# A nanobody against the ribosomal silencing factor RsfS

Our target is the ribosomal silencing factor RsfS from Gammaproteobacteria.

Target sequence: MNAQPVLDAEALRDLAVSVLDDAKGEDIQVIDLRDRSSFADFMIVASGNSTRQVKAMADRLVQRAKAAGVQPLGVEGEREAEWVLVDLVDVVVHLMLPQTRAFYNIEKLWSAPPASQSAQI

Starting nanobody, numbered sequentially along the chain: ELQLVESGGGLVQAGGSLTVSCAASGFTFSSTILHWSRQAPGKERELVATINIYGNTIYADTVKGRFTISRDNAKNTLYLQMNSLKPEDTAMYYCARPKRPFSIDLYWGQGTQVTVSG

Modelled complex:
Amino acid sequence: MNAQPVLDAEALRDLAVSVLDDAKGEDIQVIDLRDRSSFADFMIVASGNSTRQVKAMADRLVQRAKAAGVQPLGVEGEREAEWVLVDLVDVVVHLMLPQTRAFYNIEKLWSAPPASQSAQI
Amino acid sequence: ELQLVESGGGLVQAGGSLTVSCAASGFTFSSTILHWSRQAPGKERELVATINIYGNTIYADTVKGRFTISRDNAKNTLYLQMNSLKPEDTAMYYCARPKRPFSIDLYWGQGTQVTVSG
């Protein structure tokens, strides 16, 4: 009914992965949040090898999301670009230097079974 | 109104233990990821520990095995149990939550001072 196209969460996830892959993002991980959060359907974590690449990945993602009719809810960390969040509402994307990603370990925070204290092995 | 109020700081000897707590109000505590951060004099704030809504935790390497973050959703209270304290753990300790879900920008409490002597 609404004439404005709207990507569903799965299509937005796939767009984001494609954009990050084209930008040579590394270790792209997708975490399904649909049984874990009411605030987003998917989390994507990817690495860039420099702050310049991380910023470029974020800029491309924002541009491509807007072109597809998705206005980001927010972009955080762009200035330093060691860790950039691109919040696309249904999909949240974390772009990080590899060492920053290893330090914060956020994909394990969201992908682990409930109530398991750091039991990843 | 959102409030994060830390307490339980104090002076403790090296090797000792201390628990700090954070009383939270003004938001749905049980559906919010929570952090402890610290700031030593002349240094930038650093993340110490994080706990998500399912109880999964992450620790900075400098505190692993010594500190335990926990939450009590019935009391809207976040805890940090600190054992085997070292002088380098001396800092103002802050409770924090994301400004929005998944945000890396944080709302912060006032902090509670922990001083480790010896």

Every structure and outcome we discuss is a computational prediction, with nothing measured at the bench.

## The CDR2 and CDR3 contacts

Trial 1 makes two substitutions in the binder, Ile58Asn and Ile104Phe, and ranks far worse than the starting sequence. In CDR2, Ile58 lies against the target's Tyr104, Asn105 and Leu109; asparagine trades that packing for a hydrogen bond to the backbone of target Phe103. In CDR3, phenylalanine still touches target Glu76 and Trp83, but binder positions 104 and 105 lose their backbone hydrogen bonds to Glu76. Either change could be responsible.

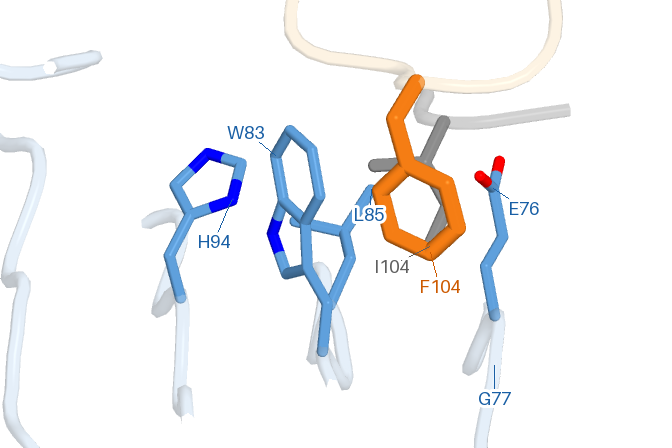
Ile104Phe, with the old side chain in gray, the new one in orange, and target residues including Glu76 and Trp83 in blue. The close-ups each come from a single predicted structure, whose polar contacts are dashed; some don't hold up in repeat predictions, and the text doesn't count them.

Trial 2 returns to the start with Tyr54Arg and Pro101Trp, for a large predicted loss. Tyr54 ordinarily hydrogen-bonds to the backbone of target Arg36, while Pro101 rests on target Phe39. The variant cannot be placed reliably, so we cannot say what the new side chains do.

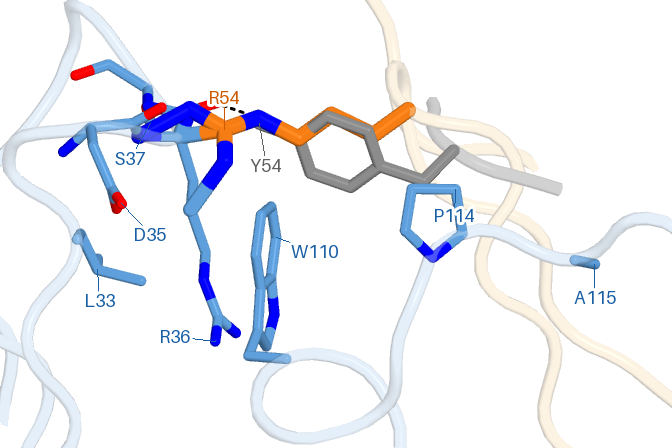
Tyr54Arg, shown with target Arg36, Ser37, Trp110 and Pro114.

In trial 3, Gly55Arg and Asn56Pro are strongly disfavored by the calculation. Gly55 has no stable contact, and Asn56 only grazes target Leu109 and the stretch from Ala112 to Ala115. No dependable binding geometry emerges. Perhaps removing a flexible glycine and adding a rigid proline distorts the CDR2 turn.

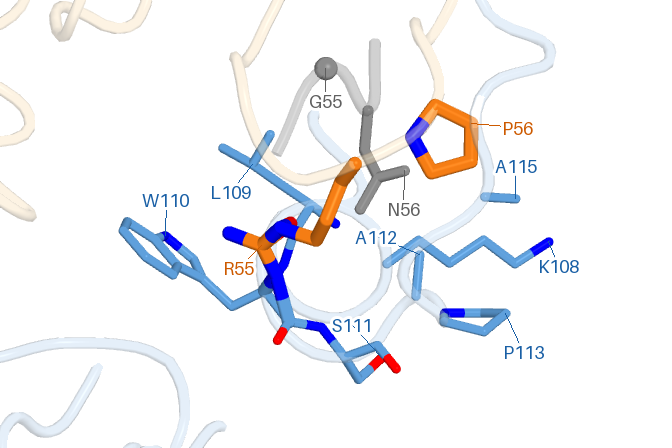
Gly55Arg and Asn56Pro, with the target segment from Lys108 to Pro113.

Trial 4 pairs Asn56Leu with Arg100Tyr and underperforms in silico. Arg100, in CDR3, forms salt bridges with the target's Glu76 and Asp87. Tyrosine can hydrogen-bond to Glu76 but offers this acidic patch no positive charge, a plausible cost. Leu56 makes only glancing contact, and the whole binder shifts, which blurs the cause.

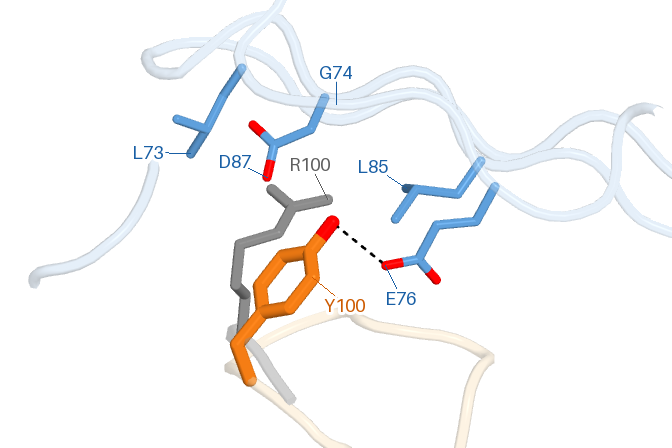
Arg100Tyr, with target Leu73, Glu76 and Asp87.

Trial 5 brings Ile33Asn and Ile58Val, and the result is a predicted gain. In CDR1, Ile33 has no consistent partner, whereas asparagine meets target Trp110. The smaller Val58 keeps target Leu109 and exchanges Tyr104 and Asn105 for Lys108. Nearby, binder Asn56 gains a hydrogen bond to the backbone of target Pro113, so CDR2 may be settling more comfortably. Both substitutions carry forward into the parent sequence, our running best and the basis for comparison.

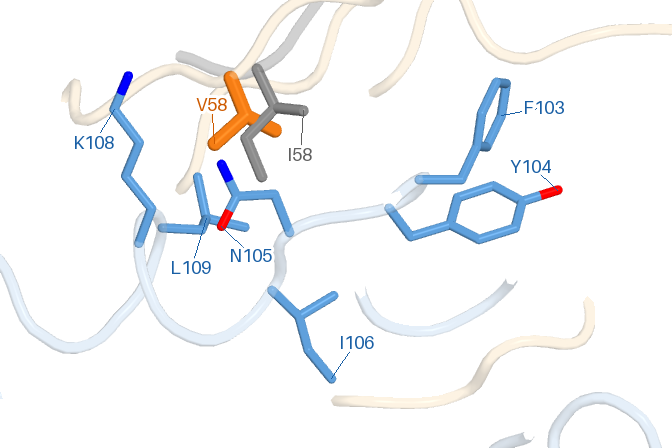
Ile58Val, with target Tyr104, Asn105, Lys108 and Leu109.

## The acidic patch and the Leu109 helix

With Asn33Ser and Ser103Asp, trial 6 ranks far worse than the parent sequence. Ser33 only brushes target Trp110. Ser103's hydrogen bond to target Glu76 disappears, and aspartate puts a negative charge beside both Glu76 and Asp87. Repulsion is a likely contributor.

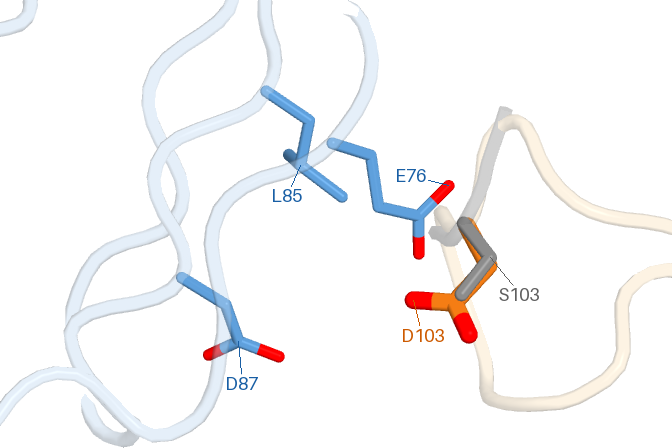
Ser103Asp, with target Glu76, Leu85 and Asp87.

Trial 7, Val58Ile with Asp105Arg, gives a predicted loss. Arginine removes a like-charge pairing with target Glu76 and keeps the backbone hydrogen bond, which sounds attractive. But the restored Ile58 loses contact with target Lys108, and CDR2 gives up hydrogen bonds to target Ala112 and Ala115. Any electrostatic benefit may be outweighed there.

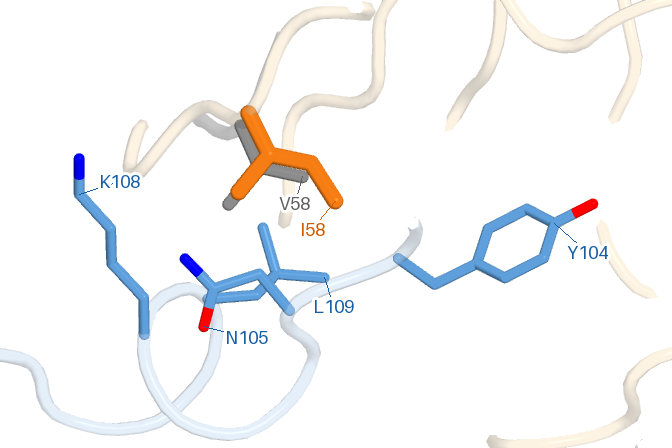
Val58Ile, with target Lys108 and Leu109.

Trial 8 combines Asn33Ile and Asn52Phe, and the calculation strongly disfavors it. Both asparagines touch target Trp110, and Asn52, in CDR2, hydrogen-bonds to the backbone of target Leu109. A phenyl ring cannot make that bond and may be too bulky, although the variant's placement is too uncertain to check.

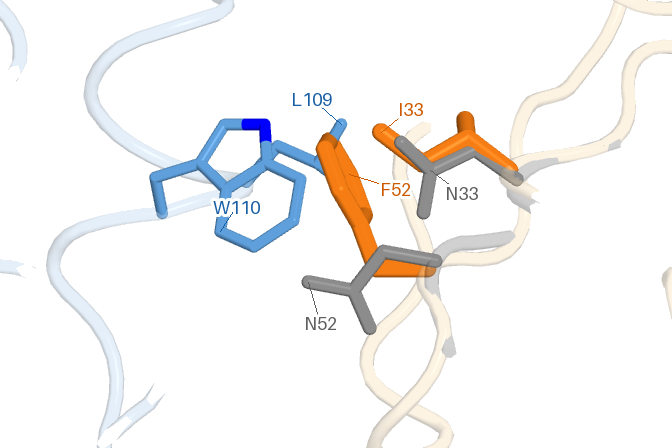
Asn52Phe and Asn33Ile, overlaid on the parent sequence's pose, with target Leu109 and Trp110.

Trial 9 combines Ser31Asp and Asn52Ser, and it outperforms the parent sequence in silico. Asp31, in CDR1, lies against target Phe39 just as serine does. Ser52 lets go of target Trp110 but preserves the hydrogen bond to Leu109. Meanwhile, binder Asn56 gains a hydrogen bond to the backbone of target Lys108, and framework Leu47 reaches target Phe103. A smaller residue at 52 may let its neighbors approach the helix. Both substitutions join the parent sequence.

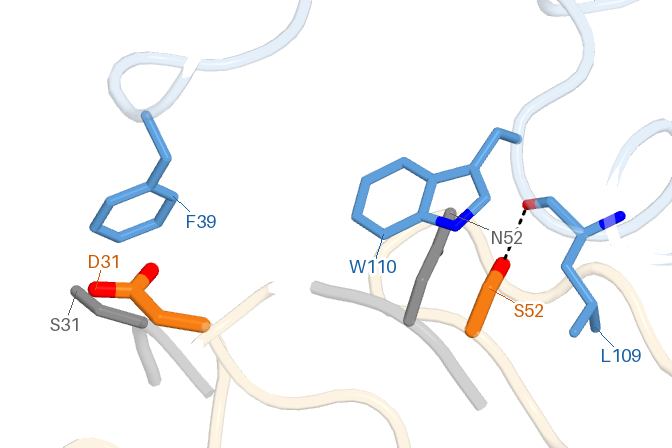
Asn52Ser and Ser31Asp, with target Phe39, Leu109 and Trp110.

In trial 10, Thr50Tyr and Asn56Gln produce a large predicted loss. At CDR2 position 50, tyrosine keeps threonine's contact with target Leu109 and adds target Tyr104. Glutamine, however, merely leans on target Lys108, where Asn56 hydrogen-bonds to Ser111 and the backbones of Lys108 and Leu109. Its extra methylene may put the amide out of register, or the tyrosine may displace the loop.

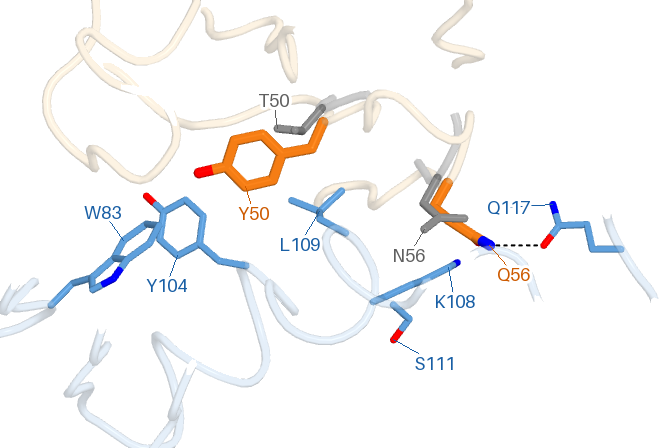
Asn56Gln and Thr50Tyr, with target Tyr104, Lys108, Leu109 and Ser111.

## The surfaces around Phe39 and Trp83

Trial 11 tries Thr50Asn with Pro101Val and ranks about the same, so the parent sequence stays. Asn50 still meets target Leu109, and Val101 still meets target Phe39, although binder Ile104 slips off target Val84 and Leu85. Both positions seem to tolerate a replacement of similar size.

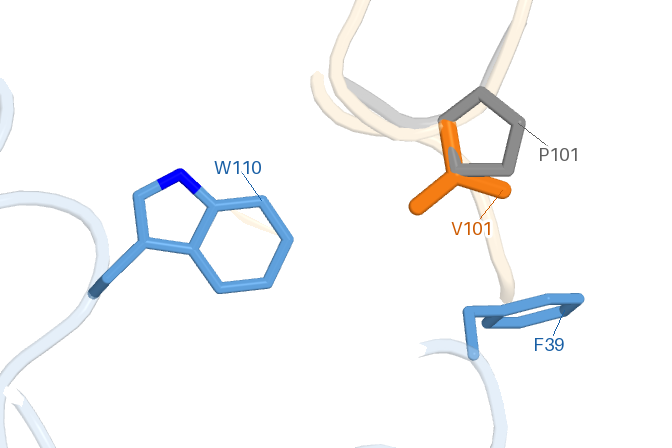
Pro101Val, with target Phe39 and Trp110.

Thr50Tyr and Ile104Trp make up trial 12, which underperforms badly in silico. In the parent sequence, Thr50 touches target Leu109, and Ile104 sits against target Glu76, Trp83, Val84 and Leu85. The variant finds no trustworthy arrangement on the target. Crowding by the large rings is a reasonable guess.

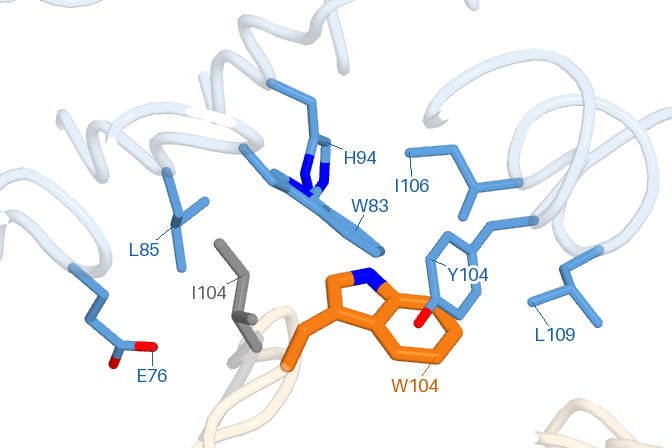
Ile104Trp, with target Glu76, Trp83, Leu85 and His94.

Trial 13 introduces Asp31Ile and Phe102Asn and ranks far worse. Position 31 keeps its contact with target Phe39, so look at CDR3. Phe102 fills a hydrophobic pocket formed by the target's Leu33, Phe39, Ala40, Met43, Val92 and Trp110. Asparagine hydrogen-bonds to the Phe39 backbone but packs against only Val92. Leaving that pocket largely empty probably costs more than the new bond repays.

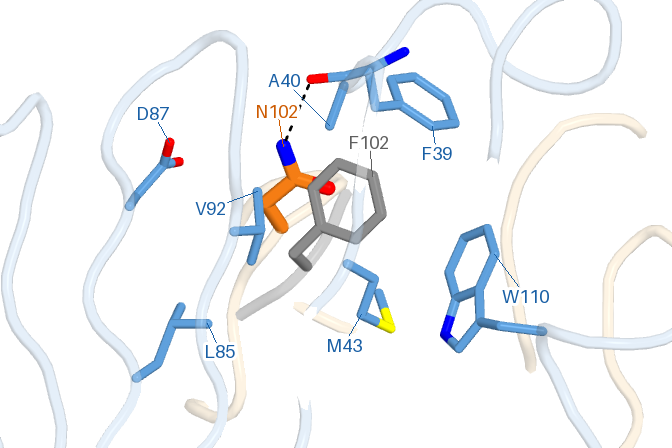
Phe102Asn, with target Phe39, Ala40, Met43, Val92 and Trp110.

For trial 14, Asp31Met and Val58Leu, the predicted loss is large. Methionine stays on target Phe39, and leucine adds target Lys108 to valine's contacts with Asn105 and Leu109. Binder Asn56 does lose its hydrogen bond to target Ser111, but the contacts hardly explain so steep a drop.

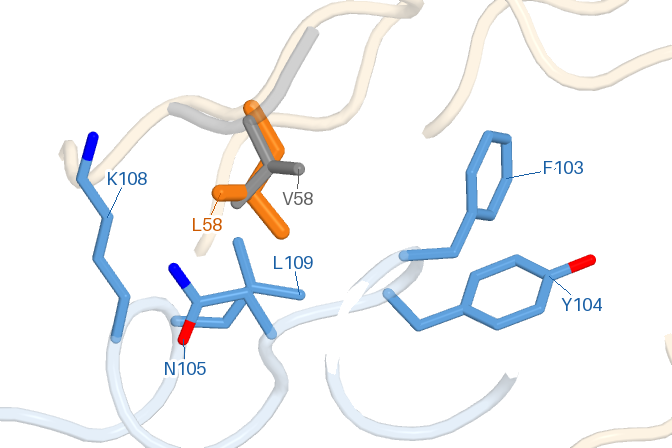
Val58Leu, with target Asn105, Lys108 and Leu109.

Trial 15 makes Asp31Tyr and Ile104Tyr and is heavily disfavored by the calculation. Position 31 again retains target Phe39. The tyrosine at 104 gains a hydrogen bond to the backbone of target Trp83 but loses packing against Glu76, Val84 and Leu85, and binder Asp105 also stops packing against Glu76. The ring may fit these strands less well than isoleucine does.

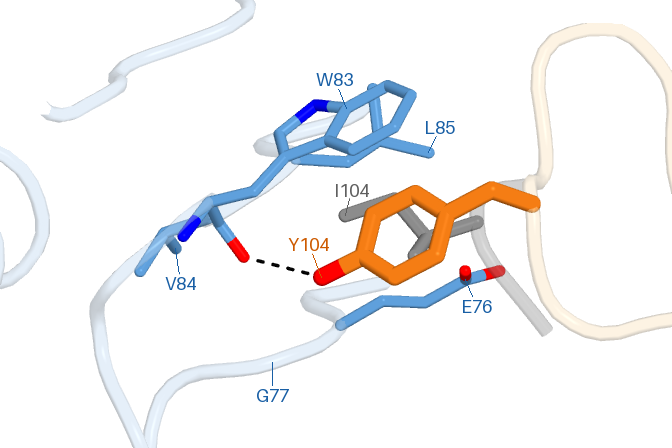
Ile104Tyr, with target Glu76, Trp83, Val84 and Leu85.

## Backbone contacts at Arg36, Glu76 and Lys108

In trial 16, Tyr54Glu and Pro101Tyr rank far worse than the parent sequence. Glutamate stays beside target Arg36 but loses Tyr54's hydrogen bond to that backbone and its contact with target Trp110. Tyr101 keeps target Phe39 and adds Trp110, while binder Asp31 comes away from Phe39. Lost anchoring at 54 and added bulk at 101 are both candidates.

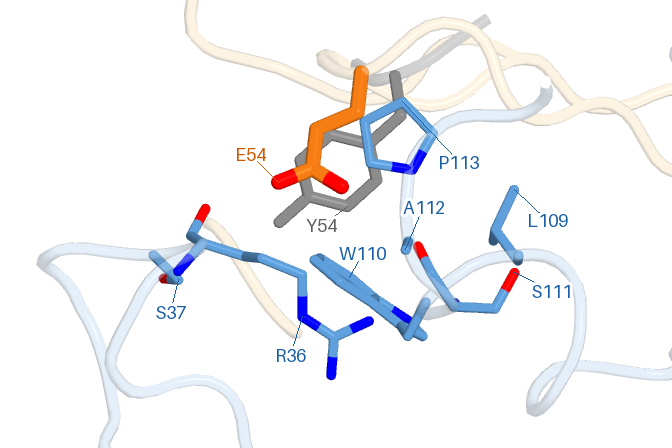
Tyr54Glu, with target Arg36, Trp110 and Pro113.

Trial 17 couples Ser52Gly with Ile104Phe and underperforms by a wide margin in silico. Glycine has no hydroxyl to offer the backbone of target Leu109, and binder Asn56 loses its bond there too. Phenylalanine keeps the backbone hydrogen bond to target Glu76 this time, while exchanging Val84 for Gly77. The loosened CDR2 may matter, although every variant with a ring at 104 has fared poorly.

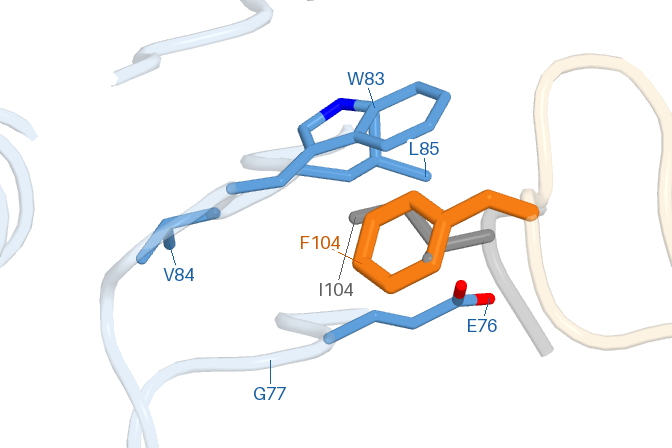
Ile104Phe, with target Glu76, Gly77, Trp83 and Leu85.

Asn33Ile and Asp105Leu, in trial 18, are disfavored by the calculation. Isoleucine makes fuller contact with target Trp110, which Asn33 only skims in this parent sequence. Leucine removes the like charge near target Glu76, but the backbone hydrogen bond to Glu76 goes too, as does the bond from binder Asn56 to target Ser111. Those bonds may be worth more than the relief from repulsion.

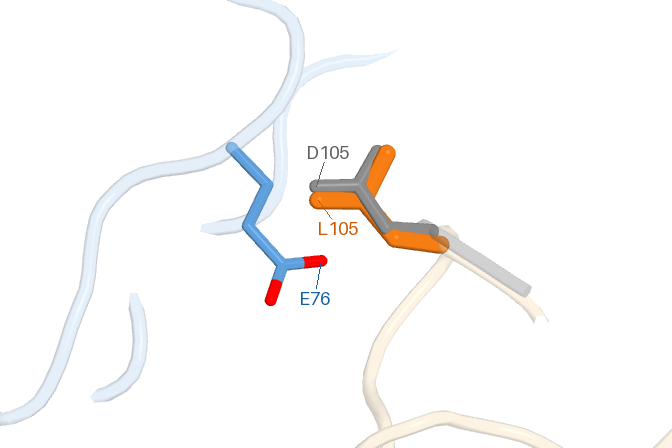
Asp105Leu, with target Glu76.

Trial 19 makes Thr32Tyr and Thr57Ile, and it ranks better. Position 32, in CDR1, has no persistent target contact before or after. Position 57, in CDR2, keeps its backbone hydrogen bond to target Lys108, and binder Ile104 actually loses contact with target Val84 and Leu85. The contacts do not explain this predicted gain. Both substitutions are kept.

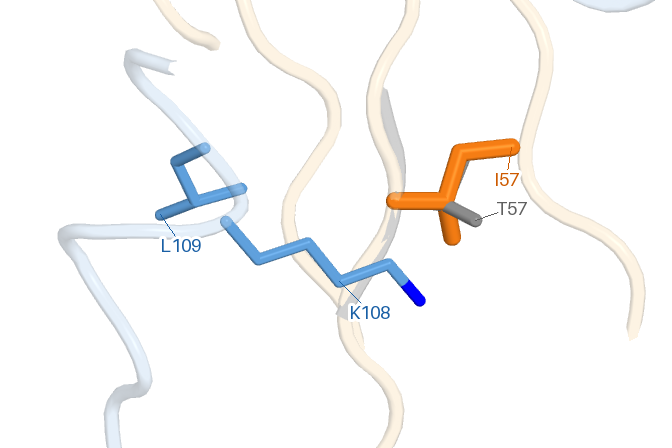
Thr57Ile, with target Lys108 and Leu109.

## The whole interface

The best design overall comes from trial 19 and ranks far better than the start. It carries Ser31Asp, Thr32Tyr, Ile33Asn, Asn52Ser, Thr57Ile and Ile58Val.

Final sequence: ELQLVESGGGLVQAGGSLTVSCAASGFTFSDYNLHWSRQAPGKERELVATISIYGNIVYADTVKGRFTISRDNAKNTLYLQMNSLKPEDTAMYYCARPKRPFSIDLYWGQGTQVTVSG

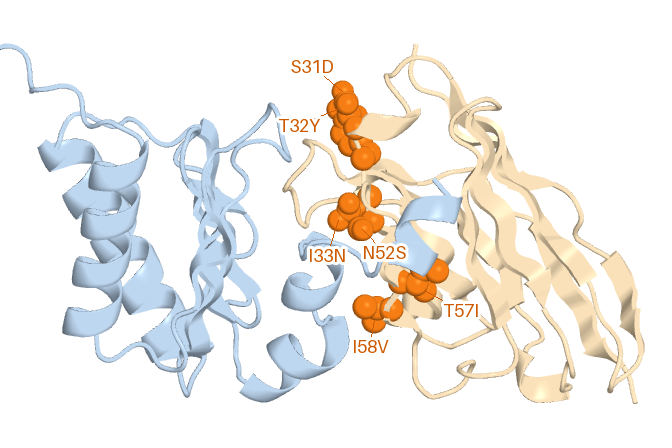
The final complex, with the target in pale blue, the binder in pale orange, and side chains that differ from the start as orange spheres.

So what does RsfS want from a binder? Our substitutions all come in pairs, so preferences at single positions remain inferences. In CDR3, the predictions favor a hydrophobic ring, Phe102, in the pocket around target Phe39 and Trp110, and a positive charge, Arg100, facing target Glu76 and Asp87. Glu76 also takes hydrogen bonds from the binder's neutral Ser103 and the backbone at 104 and 105, with the aliphatic Ile104 against target Trp83.

In CDR2, they favor compact side chains around target Leu109: threonine or asparagine at 50, valine at 58, and Ser52 and Asn56 to hydrogen-bond to the target's backbone. Tyr54 supplies both packing and a hydrogen bond at target Arg36. The preferred CDR1 has polar Asp31 and Asn33 against target Phe39 and Trp110, and the pairing of Tyr32 with Ile57 is favored for reasons the contacts leave open.

The predictions argue against designs with aromatic rings at binder positions 50, 52, 101 or 104, a negative charge at 103, a small polar residue at 102, or bulky hydrophobic residues at 31. Above all, they favor keeping the pocket filled and the hydrogen bonds intact, with side chains of modest size around them.